The binder covered a surface of ribosomal RNA large subunit methyltransferase H made up of an exposed β-strand edge, a helix on either side of it and the neighbouring loops. It was a 63-residue minibinder, with its second strand lying along that edge. All structures and outcomes described here were predicted by a structural model, and none was verified by measurement.

Target sequence: MKYRIISVGRIRESFYLEGVREYLKRLGPYTSIELIDGLEEKIGPRAGEKEIQAILQKEAEKIRRWLDKDEILVVLDLEGQVRSSEEMARQLEKWNASGKSRVTFLLGAAHGLANEIKQQAQETISLSRLTFPHQMAVLILAEQIYRGFKILKGEPYHR

Starting binder: MSKSKEKKIQEVTVRFGDDDDDNGIFIIIVGDWTDELVEKIRRIIKEAKDPDEGRRRLAELLR

Predicted complex (target, then binder):
Amino acid sequence: MKYRIISVGRIRESFYLEGVREYLKRLGPYTSIELIDGLEEKIGPRAGEKEIQAILQKEAEKIRRWLDKDEILVVLDLEGQVRSSEEMARQLEKWNASGKSRVTFLLGAAHGLANEIKQQAQETISLSRLTFPHQMAVLILAEQIYRGFKILKGEPYHR
Amino acid sequence: MSKSKEKKIQEVTVRFGDDDDDNGIFIIIVGDWTDELVEKIRRIIKEAKDPDEGRRRLAELLR
Repeated sequence: MKYRIISVGRIRESFYLEGVREYLKRLGPYTSIELIDGLEEKIGPRAGEKEIQAILQKEAEKIRRWLDKDEILVVLDLEGQVRSSEEMARQLEKWNASGKSRVTFLLGAAHGLANEIKQQAQETISLSRLTFPHQMAVLILAEQIYRGFKILKGEPYHR
Repeated sequence: MSKSKEKKIQEVTVRFGDDDDDNGIFIIIVGDWTDELVEKIRRIIKEAKDPDEGRRRLAELLR
């Protein structure tokens, strides 16, 4: 099983980037994992609804180039299922046994994701009822994936 | 890197454009990847004329 994180929003600040890199490196013994960012389209600070929908469609076109039929697409969205760390670990175990080639986690930029992309998702999850900046959400996701593997292997980390 | 039983970790970081440019592509690949795959990624980044071409070729390679 391979894992992928697609962040439509760019991870620009070194603090977040270094944190994400650390957890991805720690994941290396457990799985192959990729982080891809920079799919977001530029949009003005005063964009109206029509402009936002046009940008979301352009982003959806970019996202589809990375998607494959033999994967599990997991969208992160505030309306998604909130899970405990133990529930996440059980979910990873199910995905690892699914026969699919990859799990892809997808995080939208500031305006979220086009509905057509969300409709393609096998799962929609939420990290918390709290709202996080997208860079922080990627860091939290990377840490939670790592924590999930530590739980599955019965290794010290999760208390 | 630690001397533990961890597999060799290959990390590829790629960026198009100027340091302040938001249009750059950024990819971190971590895992037990072949040197051949890493070189293909680097070649795409070197040859791509713009970030969109780079992303298209990388998506095809890594699909």

## Design 1: position 26 in the second strand

With p.Phe26Thr, the binder was expected to bind more tightly than the starting sequence. Its Phe26 had rested against target Leu17 while hydrogen bonding through the backbone to target Asp37. Threonine gave up the leucine contact but kept the backbone bonds and added a hydrogen bond to Asp37, plausibly because a small hydroxyl side chain suits the nearby carboxylate. Binder Glu11 and Thr13 also made new contacts with target Arg21. This became the working design.

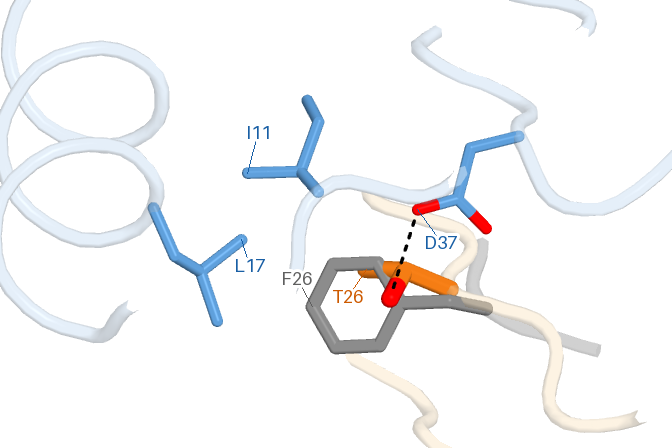
The p.Phe26Thr site, with the old side chain in gray, the new one in orange and target Ile11, Leu17 and Asp37 in blue. Throughout, dashed lines are the polar contacts of just the one model drawn; the discussion ignores those that don't recur across predictions.

## Design 2: the loop after the second strand

With p.Gly31His in place, the binder appeared in the model to underperform the working design. Binder Gly31 had only grazed target Ser32, whereas histidine lay against it and formed a hydrogen bond. Elsewhere, binder Ile9 lost contact with target Gly28. The local gains did not explain the result; perhaps the loop needed the backbone freedom of glycine, which was retained.

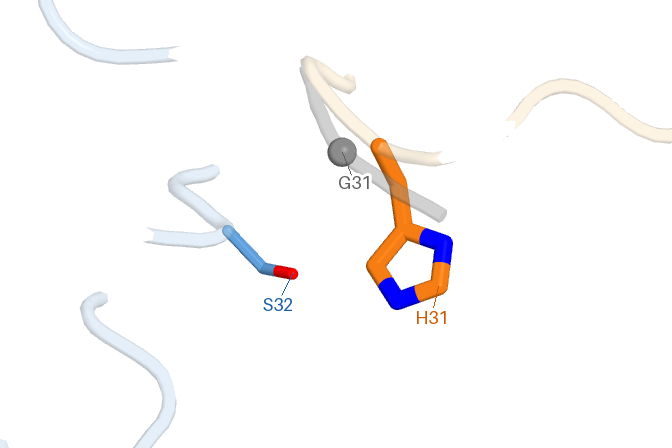
The p.Gly31His mutation beside target Ser32.

## Design 3: along the second helix

Next came p.Asp52Glu/p.Ala59Tyr/p.Leu62Trp, which worsened predicted binding and was set aside. Binder Ala59 had sat against target Arg65 and Trp66, while binder Leu62 touched Trp66 and made a backbone hydrogen bond to target Arg4. Both aromatic replacements managed only glancing contacts, and position 52 was peripheral with either acid. The rings were probably too bulky for the helix to seat closely, although no single mutation could be blamed.

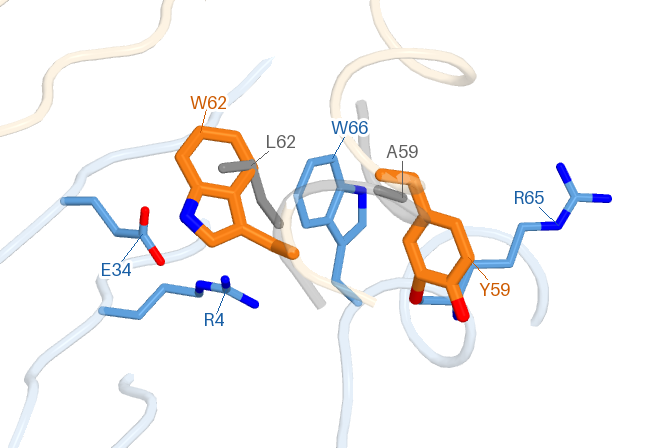
The p.Ala59Tyr/p.Leu62Trp mutations with target Arg4, Glu34, Arg65 and Trp66.

## Design 4: the loop between the strands

For the p.Asp21Thr variant, the computed verdict was an equivalent binder. Binder residue 21 made a backbone hydrogen bond to target Arg10 with either side chain, which suggested that the aspartate's charge contributed little. The working design kept Asp21.

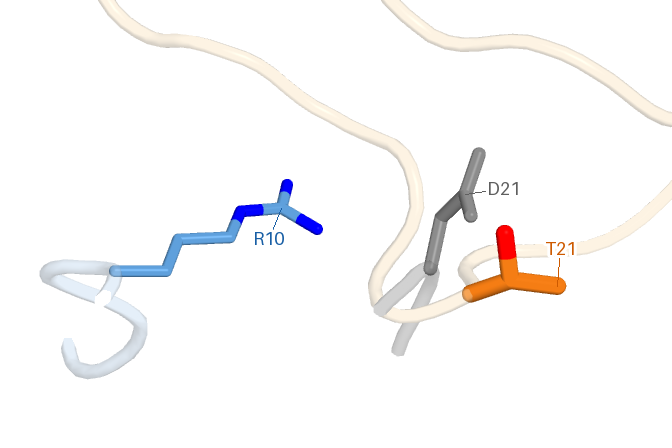
The p.Asp21Thr mutation next to target Arg10.

## Design 5: positions 22, 26 and 29

By the model's reckoning, p.Asp22Pro/p.Thr26Ile/p.Ile29Leu bound about as well as the working design. Proline exchanged the salt bridge with target Arg12 for a backbone hydrogen bond to target Arg10. Isoleucine at 26 recovered contact with target Leu17 but lacked threonine's extra bond to Asp37, and binder Leu29 sat more loosely by target Glu34 than isoleucine had. Gains and losses may have cancelled, and the set was not carried forward.

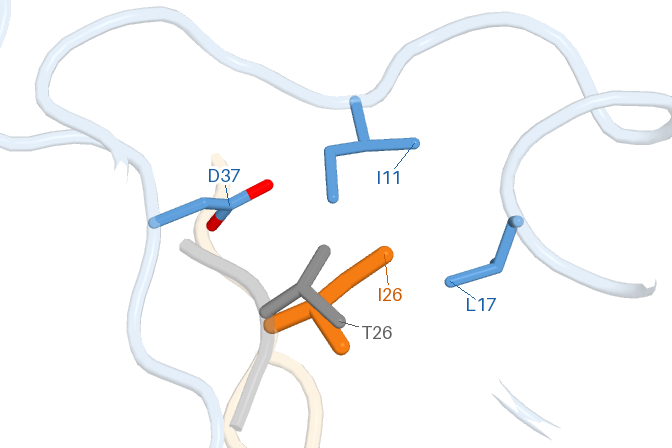
The p.Thr26Ile mutation among target Ile11, Leu17 and Asp37.

## Design 6: an acid at position 26

With p.Thr26Glu, the binder was expected to bind less tightly than the working design. The model could not place it reliably on the target, so there were no new contacts to interpret. Since binder Thr26 had hydrogen bonded to target Asp37, repulsion between neighbouring carboxylates was a reasonable guess. Threonine stayed.

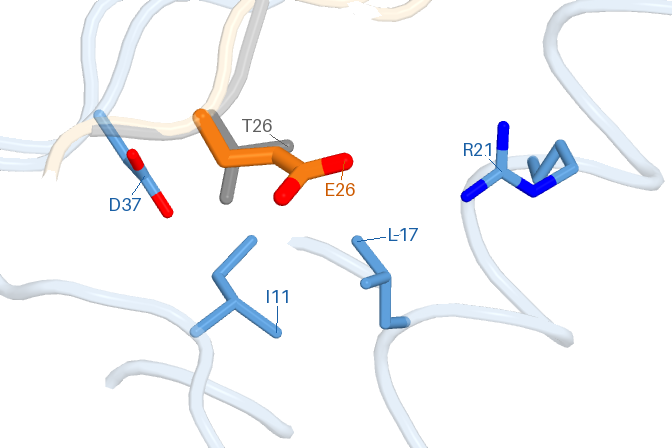
The p.Thr26Glu site with target Ile11, Leu17, Arg21 and Asp37.

## Design 7: position 11 in the first strand

Carrying p.Glu11Leu, the binder appeared to match the working design in predicted affinity. Leucine still leaned on target Arg21 but could not form glutamate's salt bridge, and the hydrogen bond from binder Thr13 to that arginine also disappeared. Either those polar contacts were worth little or nonpolar contact with the arginine's stem made up for them. Glu11 was kept.

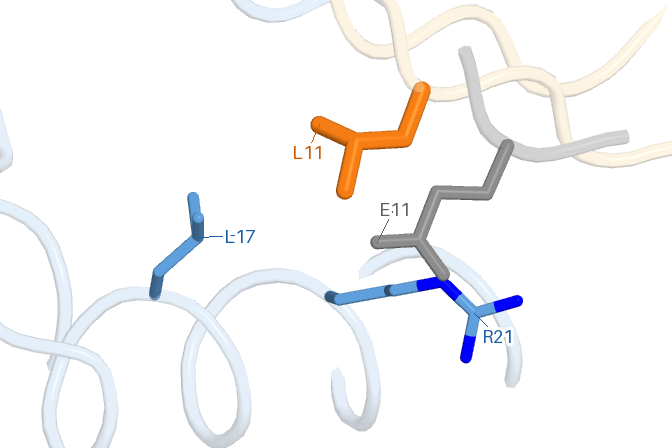
The p.Glu11Leu mutation near target Leu17 and Arg21, with the old binder superimposed on the new pose.

## Design 8: tryptophan at position 30

Consider p.Val30Trp, which weakened modelled binding and was dropped. Binder Val30 had nestled against Leu24 and Lys25 on a target helix while its backbone paired with target Ile33. Tryptophan preserved all of this, so the contacts offered no explanation. Valine's β-branched shape favors a strand, and the large indole may have been harder to accommodate while finding no new partner.

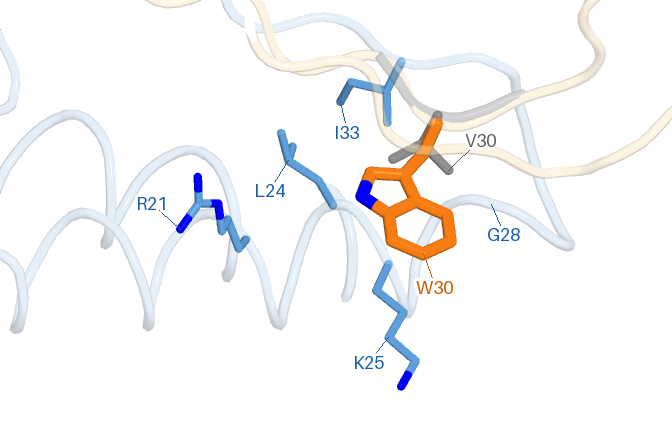
The p.Val30Trp mutation with target Arg21, Leu24, Lys25, Gly28 and Ile33.

## Design 9: valine at position 29

The p.Ile29Val variant was judged by the model to be on a par with the working design. Valine, shorter by a carbon but still β-branched, maintained the contact with target Glu34, although binder Glu11 lay less closely against target Arg21. The extra carbon seemed dispensable, and the working design was left unchanged.

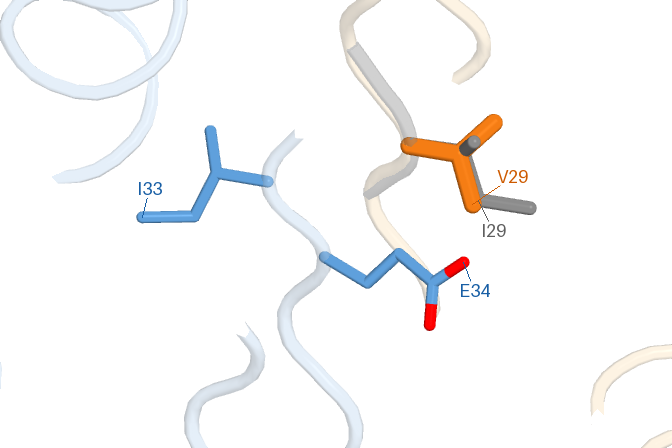
The p.Ile29Val mutation opposite target Ile33 and Glu34.

## Design 10: tyrosine at position 30

As the model saw it, p.Val30Tyr was a weaker binder than the working design. Like tryptophan, tyrosine retained the contacts with target Leu24, Lys25 and Ile33. Farther off, binder Asp19 gained a backbone hydrogen bond to target Arg10, and binder Thr13 lost its bond to target Arg21. The similar outcome for both aromatics suggested that this site preferred something compact, and Val30 remained.

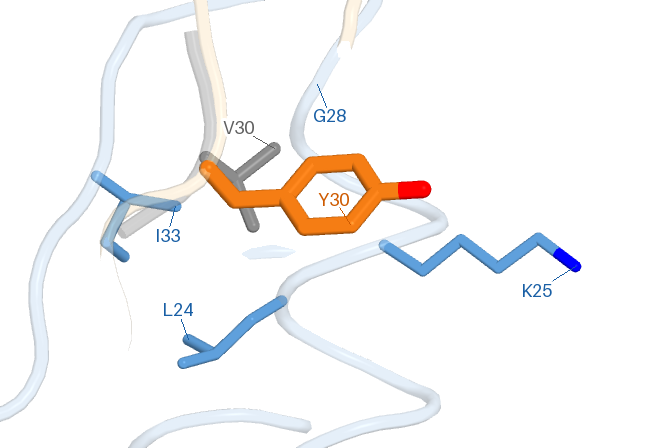
The p.Val30Tyr mutation with target Leu24, Lys25, Gly28 and Ile33.

## Design 11: the loop before the first strand

With p.Ile9Arg, the binder was expected to bind far more tightly, and it became the working design. Arginine lay against target Gly28, just as isoleucine had. The gains came elsewhere: binder Asp32 formed a backbone hydrogen bond to target Ser32, and binder Trp33 met target Lys2, although binder Lys7 also came near that like charge.

These shifts did not readily account for so large an effect. Target Gly28 sat near the C-terminal end of a helix, where exposed carbonyls tend to welcome a positive charge, so electrostatics may have contributed.

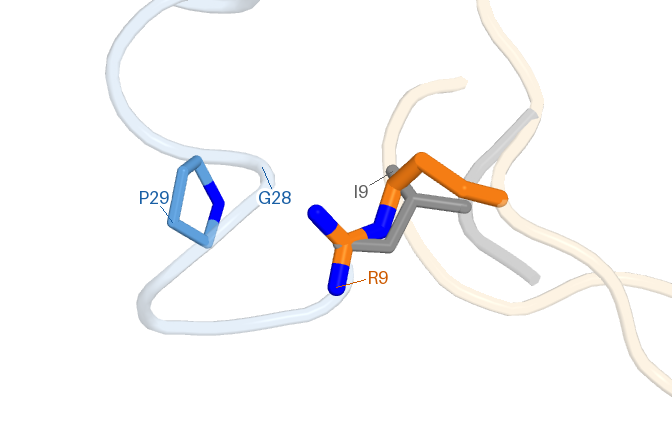
The p.Ile9Arg mutation beside target Gly28 and Pro29.

## Design 12: positions 25, 26 and 29

With p.Ile25Phe/p.Thr26Phe/p.Ile29Leu in place, the binder was predicted to outbind the working design, and all three mutations were carried forward. The restored Phe26 now lay among target Ile11, Leu17, Leu35 and Asp37, a fuller and largely hydrophobic fit, with its backbone bonds intact. Binder residues 25 and 29 only skimmed the target before and after. Binder Gly24 gained a backbone hydrogen bond to target Arg10, while binder Arg15 let go of target Ile11 and Leu17.

Threonine had beaten phenylalanine in the first design, so the preference at 26 may have depended on its surroundings. Equally, the accompanying mutations could have supplied the improvement.

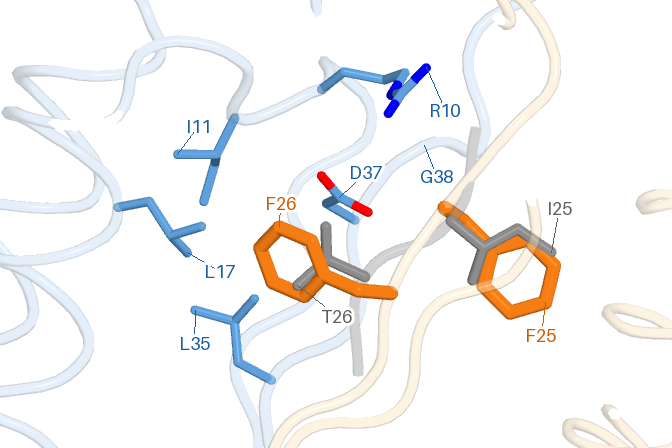
The p.Ile25Phe/p.Thr26Phe mutations with target Arg10, Ile11, Leu17, Leu35, Asp37 and Gly38.

## Design 13: positions 9, 13 and 26

Then came p.Arg9Val/p.Thr13Ile/p.Phe26Glu, which sharply worsened predicted binding and was not kept. Binder Val9 still touched target Gly28, and Ile13 made closer contact with target Arg21 than threonine had. Binder Glu26 formed a salt bridge with target Arg10, but it lost the ring's contacts with target Ile11 and Leu35 and put its charge close to Asp37. Both the acid at 26 and the removal of Arg9 were plausible causes, given the earlier single mutations, though their shares could not be separated.

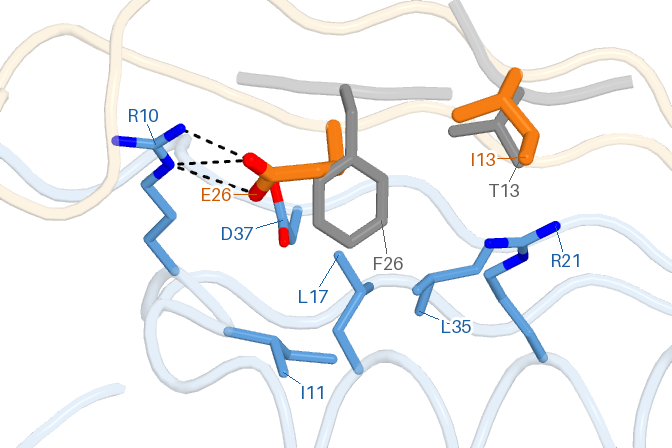
The p.Thr13Ile/p.Phe26Glu mutations with target Arg10, Ile11, Leu17, Arg21, Leu35 and Asp37.

## Design 14: positions 11, 59 and 62

For p.Glu11Tyr/p.Ala59Leu/p.Leu62Val, the computed verdict was a severely impaired binder, and the working design stood. Binder Tyr11 reached target Arg21 as well as Lys25. Leu59 and Val62 both stayed against target Trp66, but residue 62 lost its backbone hydrogen bond to target Arg102. Binder Phe26, Val30 and Asp32 also shed contacts, while Arg9, Thr13 and Leu29 gained some. A larger residue at 59 and a poorer helix former at 62 may have shifted the binder, but the contacts explained the size of the drop only in part.

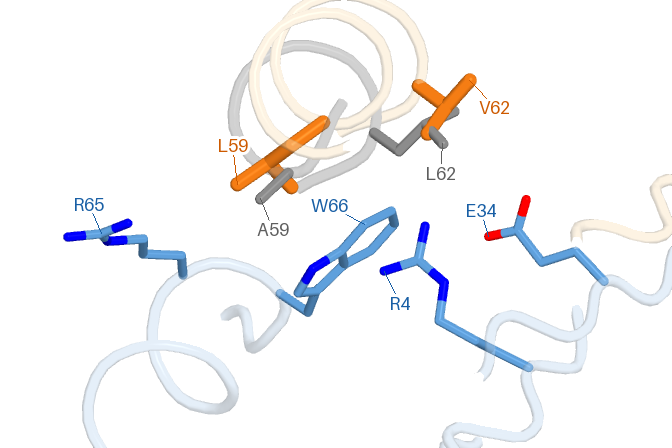
The p.Ala59Leu/p.Leu62Val mutations with target Arg4, Glu34, Arg65 and Trp66.

## Design 15: an acid at position 59

By the model's estimate, p.Ala59Glu bound more weakly than the working design. Glutamate kept alanine's contacts with target Arg65 and Trp66 and even hydrogen bonded to the latter. Its neighbours, however, lost theirs: binder Arg56 came away from target Arg65, and binder Leu62 and Arg63 lost hydrogen bonds to target Arg102 and Leu67, respectively. Alanine probably let the whole helix approach more closely, and it was retained.

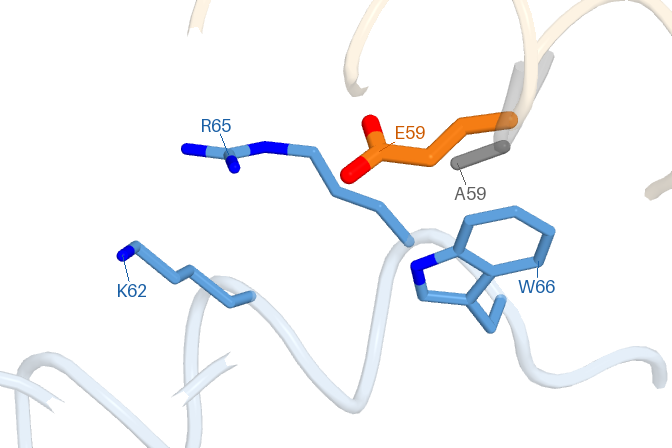
The p.Ala59Glu mutation facing target Lys62, Arg65 and Trp66.

## Design 16: position 45 in the first helix

With p.Ile45Glu, the binder was expected to bind more tightly than the working design, and the mutation was kept. Neither side chain made a lasting contact with the target. Elsewhere, binder Phe25 settled against target Gly38, and binder Arg63 lost a backbone hydrogen bond to target Arg102. The benefit was presumably indirect, perhaps a small adjustment of the fold or a better overall charge for a surface rich in arginine and lysine.

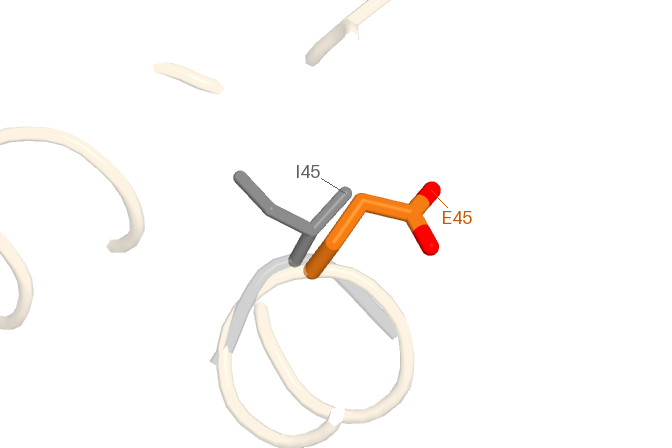
The p.Ile45Glu site, with no target residue near enough to be drawn.

## The resulting binder

The best design overall was design 16, predicted to bind far better than the start. It differed from the starting sequence by p.Ile9Arg/p.Ile25Phe/p.Ile29Leu/p.Ile45Glu, position 26 having returned to phenylalanine.

Final binder: MSKSKEKKRQEVTVRFGDDDDDNGFFIILVGDWTDELVEKIRRIEKEAKDPDEGRRRLAELLR

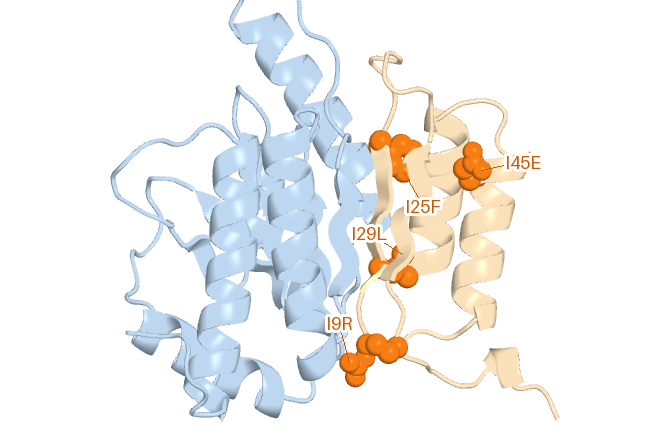
The whole final complex, with the target in pale blue, the binder in pale orange and the side chains that differ from the start as orange spheres.

The predictions favored a binder built around strand pairing, with the backbones of its residues 26, 28 and 30 bonded to target Asp37, Leu35 and Ile33. Compact, β-branched side chains lined this strand, with Ile27 on target Ile36, and Ile28 and Val30 on target Leu24. Position 26 accepted either threonine, bonded to target Asp37, or phenylalanine, seated among target Ile11, Leu17 and Leu35. On the second helix, the favored arrangement was a small Ala59 and an aliphatic Leu62 against target Trp66. Around this core, the model strongly preferred arginine to isoleucine at binder position 9, and also preferred glycine at 31 and glutamate at the outlying position 45. Positions 11, 21 and 29 tolerated the single mutations tried.

The predictions argued against an acid at 26, an aromatic ring at 30 and histidine at 31. They also discouraged enlarging Ala59, since every design that did so fared worse, although only glutamate was tested alone. At both 31 and 59, the model favored the smallest side chain tried, even over one that added a hydrogen bond to the target.